Editing an antibody Fv against RibT

The target was the RibT protein from Lactobacillaceae: MLVKYRDDYEKTTMGLLSFLPDFHNMKHLKAEMDWYTDGSGRQMYLWRNNHNQFTGVVGFELEDQFVLIRLLVLSPQERNDSTRKAILDAVAELFPEKRVMGTIATTPMIMRWRNIDGH

The starting Fv, with VH and VL each numbered sequentially, was: VH: QVQLVQSGAEVKKPGASVKVSCKASGYTFINHAINWMRQAPGQGLEWMGWIIGLADDRTYADKFQGRVTFTLDTSISTAYMELSRLRSDDTAVYYCARTSRTRIGPYLKYWGQGTLVTVSS VL: DVVMTQSPLSLPVTLGQPASISCRSSQSLLKSDGITLLHWYLQKPGQSPQLLIYLVSNRASGVPDRFSGSGSGTDFTLKISRVEAEDVGVYYCMQSTLKPKTFGQGTKLEIK

The two are predicted to dock like this:
Amino acid sequence: MLVKYRDDYEKTTMGLLSFLPDFHNMKHLKAEMDWYTDGSGRQMYLWRNNHNQFTGVVGFELEDQFVLIRLLVLSPQERNDSTRKAILDAVAELFPEKRVMGTIATTPMIMRWRNIDGH
Amino acid sequence: QVQLVQSGAEVKKPGASVKVSCKASGYTFINHAINWMRQAPGQGLEWMGWIIGLADDRTYADKFQGRVTFTLDTSISTAYMELSRLRSDDTAVYYCARTSRTRIGPYLKYWGQGTLVTVSS
Amino acid sequence: DVVMTQSPLSLPVTLGQPASISCRSSQSLLKSDGITLLHWYLQKPGQSPQLLIYLVSNRASGVPDRFSGSGSGTDFTLKISRVEAEDVGVYYCMQSTLKPKTFGQGTKLEIK
């Protein structure tokens, strides 16, 4: 299930984001966290698995007609298409009037997600 | 099964306000947007905007901005559309519709039965 | 606002014959991901609109396969391969690709 970011999740979120190479630098990681919290159109959610563990982070921007997925990070043991599907399905349900789109970097994942069940 | 049941017909004078209700059943109410449309007699359909409970978000078509307000009462699974400063050209059947979606995108499948609002002097 | 223009506005048709309704948008509805939110509705006399086709070409549940949708960019078509008496009503295209969502003016299909 998706859980909206709160400041008491900061340590957990930073730990998950550090799986991305760009965020091995703590200054870059902190700047990324601040960027999501500085504006109402930028949101970050944590993924809580069936064992109540936070195992993923999804970050996105809201536009009038779409949700722009900027990042989706999973812990190694949940890094699979089934978990990505569940997270992206949940994002789509949060914003039922918007379509889910990707940046240049995330578009391949978004296109794969759209086609998982032949839809 | 998804159902949307709207409040009854209303007759209003110019300058008044009207509040139309849309009671939803058969799904988790806050998880889906409610869109509002209207249809003037003998005319086509016009979109007014939408509201969603889960994200606590709403949007209005620019034409209605400042005159229309969408609200929800989640305890009774009911959406409301209030239109103020009514004019005679606001006479229409008003519809609510619930958004459905695939991963490709949203569409409107489930519609309420419509509410006739008549604005006359 | 995107203007959706339907043609024809009145469509008398003989039972069993094909029918075709055109819908043209004033702006391209094609986005960089190739997705177009273009839908078709039938409003039978005295009823709410009912969904026929969503996302250009997908038939809604319970819609017969004699209905098909196609198109891209600015030009979209609804086809009925064999018109039946139950098909009488007003047909609307609707786009939700661009804000605000907009409908065509309607095409009244009648049996003649």

Every effect on binding below was a computational judgment of a predicted interface, so neither structures nor outcomes were measured.

The first step, VH I52N + VH A55R, was predicted to strengthen binding and became the current lead. The starting design could not be placed reliably on the target. Now VH N52 rested against target P96, while VH R55 lay on target L94 and F95 and hydrogen bonded to the L94 backbone. Neither CDR-H2 edit could be credited separately.

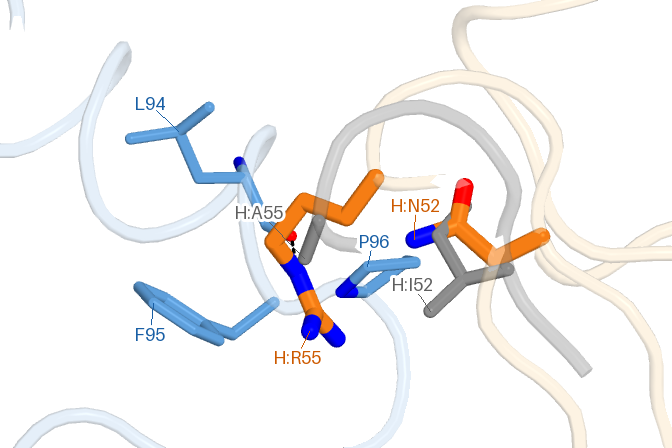
VH I52N + VH A55R near target L94, F95 and P96, with old side chains gray, new ones orange and target residues blue. In every panel, a dashed line is a polar contact in that particular model; a bond that most other predictions lack is treated as absent in the text.

With VH R55H + VH I104V, predicted affinity was essentially unchanged, and neither edit was kept. Histidine reproduced the arginine's contacts with target L94 and F95, suggesting that arginine was not required there. Valine, like isoleucine, only grazed target R99.

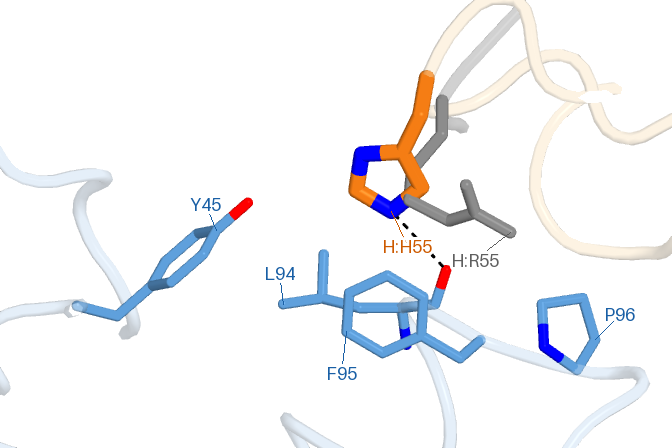
VH R55H beside target Y45, L94, F95 and P96.

VH T99N was expected to reduce affinity sharply and was dropped. The CDR-H3 threonine had nestled against target E97 and hydrogen bonded to it, whereas the variant had no dependable binding orientation. Asparagine can also form hydrogen bonds, so threonine's shape and reach probably mattered.

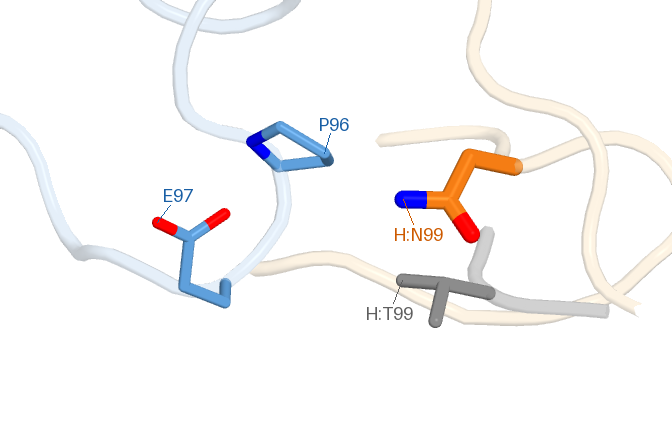
VH T99N with target P96 and E97.

VH N31K made the modelled interaction stronger and joined the current lead. In CDR-H1, asparagine had hardly reached target E93, but lysine lay against it and formed a salt bridge. Added length and a complementary charge were the likely reasons.

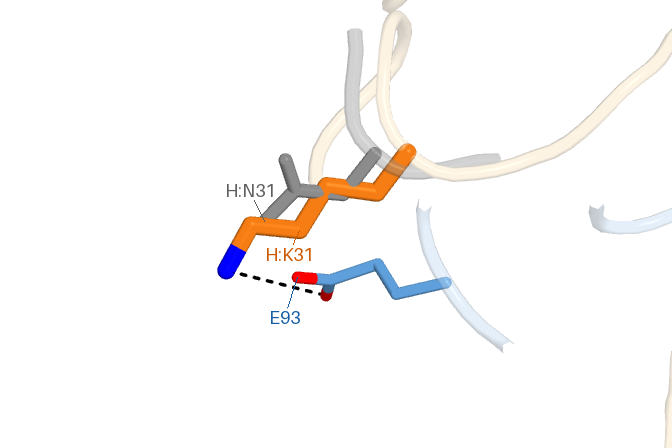
VH N31K next to target E93.

The next step, VH N52S + VH R103T, left predicted binding about level and was not adopted. Serine still touched target P96 but lacked asparagine's hydrogen bond to the target L94 backbone. In CDR-H3, VH R103 had formed salt bridges with target D89 and D117 while sitting near the like charge of target K85. Threonine stayed against target W113 and R114 and bonded to the backbone of the latter instead of the former. Relief from repulsion may have offset the lost attraction.

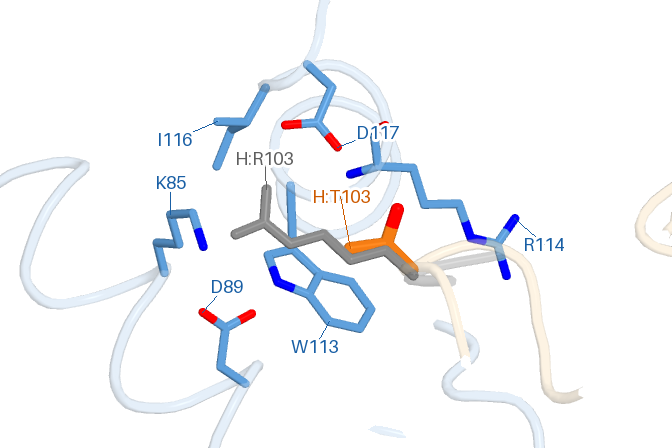
VH R103T among target K85, D89, W113, R114 and D117.

Predicted affinity was higher with VL K31E, which was carried forward. The CDR-L1 lysine had leaned on target R99, whereas glutamate met target F66. A backbone hydrogen bond to target R99 also passed from VL I35 to VH I104. Removing a positive charge beside that arginine plausibly helped.

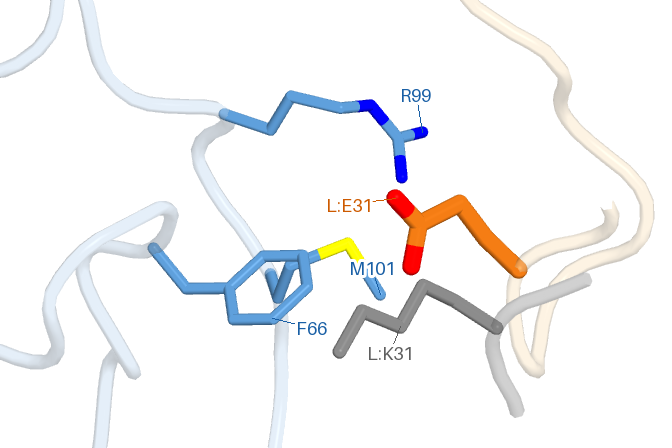
VL K31E with target F66, R99 and M101.

VH G105Q was far inferior by the score, so glycine stayed. Glutamine pressed against target R99, which glycine had only brushed. VH N52 and VH R55 gained polar contacts with target E97, but VH R55 also approached the positive target K98, VH K31 lost its salt bridge, and VH A33 left target P96. Extra bulk in CDR-H3 seemed to shift the wider interface.

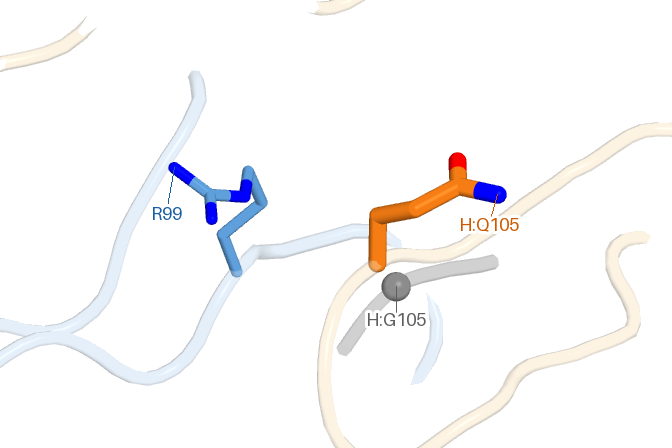
VH G105Q beside target R99.

VH K31N + VH R101V was predicted to weaken binding greatly and was set aside. Asparagine gave up the salt bridge with target E93. In CDR-H3, VH R101 had hydrogen bonded to the backbone of target F95, P96 and K98, while valine offered only nonpolar contact with target A92, E93 and P96. Asparagine had already ranked below lysine, and the missing backbone bonds probably added to the cost.

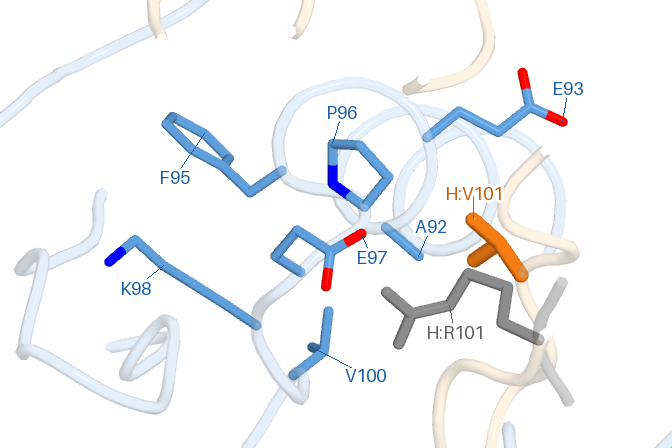
VH R101V near target A92, E93, F95, P96 and K98.

For VH I104V + VL K101E, predicted affinity was lower, and the current lead stood. Valine preserved the backbone bond to target R99 and added contact with target R114. In CDR-L3, glutamate lost lysine's salt bridge to target E97 and found no stable partner. VH A33 and VH N35 also let go of target E97, although VH N52 and VH R55 engaged it. Since the valine had appeared in a neutral pair, the charge reversal was the likelier cause.

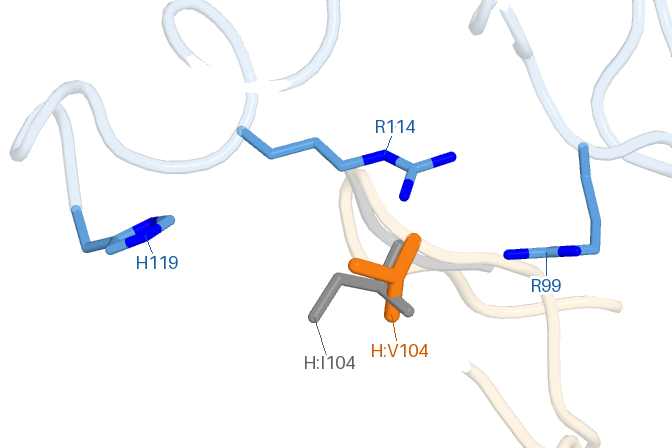
VH I104V with target R99, R114 and H119.

The modelled interaction became much weaker with VH R101K + VL D33N, and both were discarded. Lysine bonded to the backbone of target A92 and F95 but missed arginine's bonds to target P96 and K98. In CDR-L1, asparagine remained against target M101 without aspartate's salt bridges to target R99 and R114. Both edits looked conservative, yet each removed specific polar contacts, and either could have driven the loss.

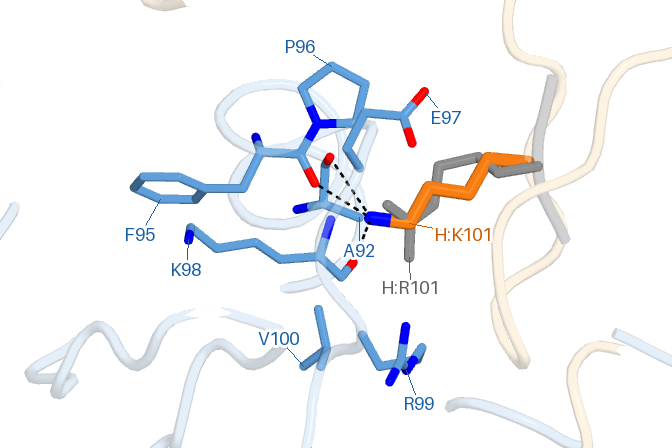
VH R101K beside target A92, F95, P96 and K98.

VH L54H + VH R101Y was expected to reduce affinity substantially and was not retained. Histidine kept leucine's contacts with target E93 and L94 and added a bond to the E93 backbone. Tyrosine merely skimmed target A92, E93 and P96, making none of arginine's backbone bonds. That pointed to the tyrosine, though the pair did not isolate it.

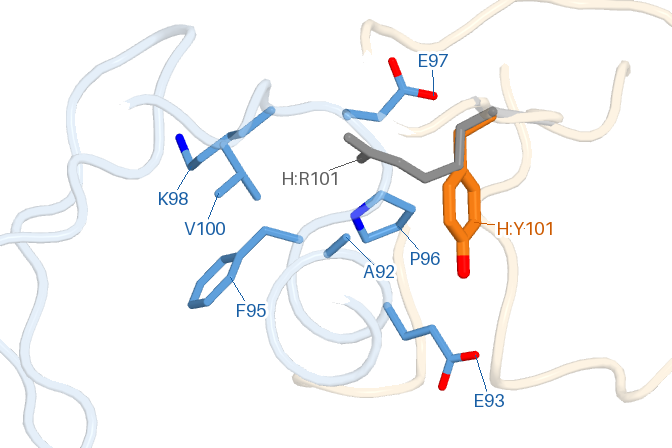
VH R101Y among target A92, E93, F95, P96 and K98.

VH R103I + VL E31I gave much lower predicted affinity and went no further. VH I103 still lay on target W113 and R114 but lost the salt bridge to target D89 and the bond to the W113 backbone. VL I31 touched target R99 instead of F66. Because threonine had been tolerated in place of VH R103 in another pair, lost charge there seemed an incomplete explanation. The missing hydrogen bond or the VL edit may have mattered more.

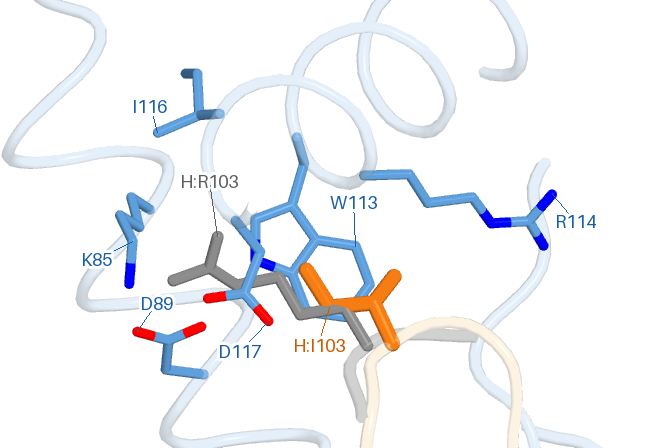
VH R103I near target K85, D89, W113, R114 and D117.

VL I35L was predicted to weaken binding markedly, so isoleucine remained in CDR-L1. Both isomers sat against target R99, but with leucine VH I104 lost its backbone bond to that residue, and VL E31 moved from target F66 to R99. Branching may have influenced the local fit, though these contacts did not fully explain so large an effect.

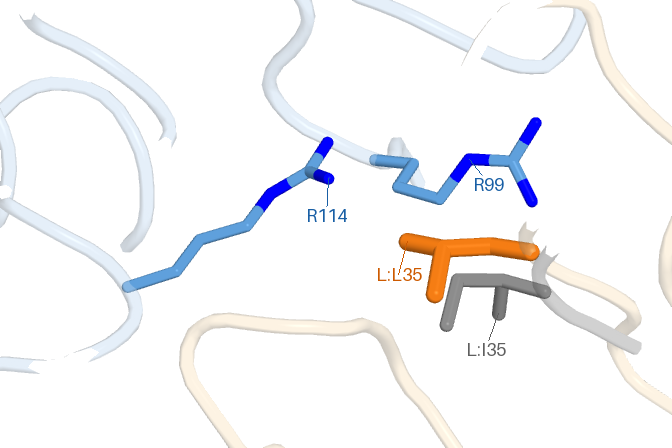
VL I35L with target R99 and R114.

The step VH R101D + VH R103K was far inferior by the score and was rejected. Aspartate made no lasting contact, as might be expected of a short acidic side chain unable to donate hydrogen bonds to backbone carbonyls. Lysine kept the bond to the target W113 backbone and paired with target D117 instead of D89. VH T99 also lost its hold on target E97. Aspartate was the more probable source of the decline.

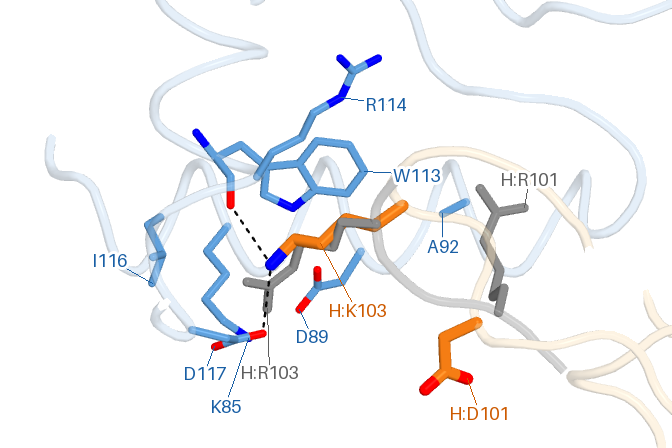
VH R101D + VH R103K near target D89, A92, W113, R114 and D117.

VH P106W made the modelled interaction much weaker, and proline was kept. Proline had rested on target E97, and tryptophan extended this contact to target K98. However, VH N35 and VH T99 lost their hydrogen bonds to target E97, and VH A33 moved off it. The large ring in CDR-H3 apparently disturbed the residues holding that glutamate.

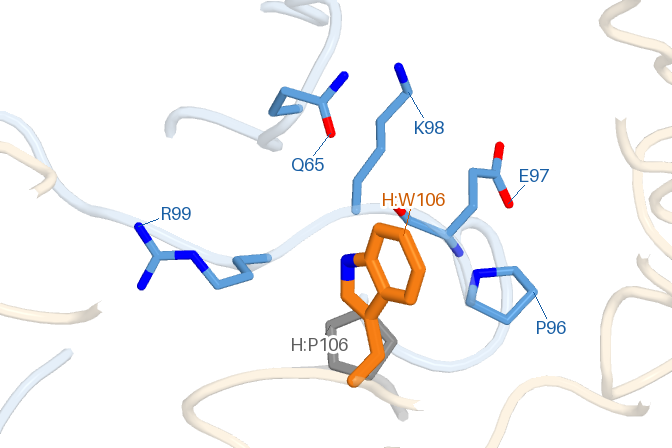
VH P106W beside target P96, E97, K98 and R99.

VH N52S + VH R55M was expected to enhance affinity and became the current lead. Serine stayed against target P96 without the bond to the target L94 backbone, and methionine took over arginine's contacts with target L94 and F95. An uncharged, hydrophobic side chain plausibly suited that nonpolar patch, although neither edit was tested alone. VL E31 no longer touched target F66, suggesting that this contact was dispensable.

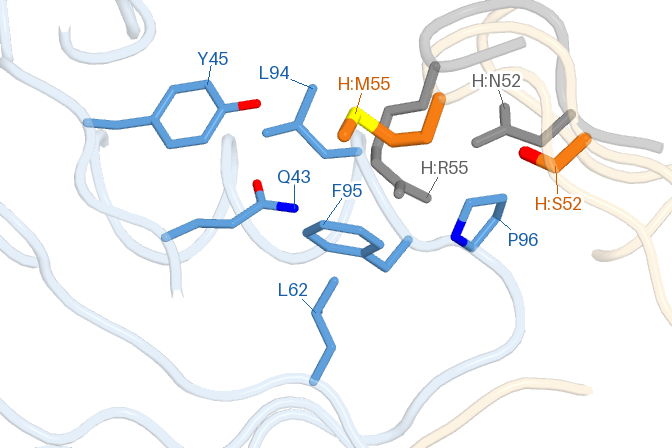
VH N52S + VH R55M with target Y45, L94, F95 and P96.

The best design overall carried VH N31K + VH I52S + VH A55M + VL K31E. Its interface was confidently modelled, and its predicted affinity was far higher than that of the starting design. Its sequence was: VH: QVQLVQSGAEVKKPGASVKVSCKASGYTFIKHAINWMRQAPGQGLEWMGWISGLMDDRTYADKFQGRVTFTLDTSISTAYMELSRLRSDDTAVYYCARTSRTRIGPYLKYWGQGTLVTVSS VL: DVVMTQSPLSLPVTLGQPASISCRSSQSLLESDGITLLHWYLQKPGQSPQLLIYLVSNRASGVPDRFSGSGSGTDFTLKISRVEAEDVGVYYCMQSTLKPKTFGQGTKLEIK

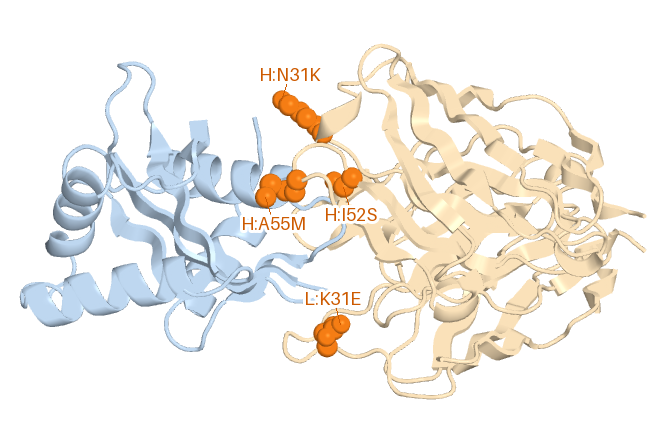
The whole final complex, with the target pale blue, the binder pale orange and side chains that differ from the start as orange spheres.

The predictions favored a binder built around the target stretch from A92 to R99. Target E97 was held by hydrogen bonds from VH N35 and VH T99 and by the positive VL K101, with VH A33, VH W50 and VH P106 fitted around it. The neighboring target backbone was best served by arginine at VH 101, as every variant replacing it fared far worse, though always alongside another edit.

Around that core, the predictions favored lysine at VH 31 for target E93, aspartate at VL 33 for target R99 and R114, and glutamate over lysine at VL 31. Target L94, F95 and P96 suited methionine at VH 55 paired with a small serine at VH 52, while VH 103 appeared to accept arginine or threonine, both of which bonded to the target backbone. The changes to avoid were added bulk at VH G105 or VH P106, loss of the complementary charges facing target E93, E97 and R99, and even modest reshaping of VH T99 or VL I35.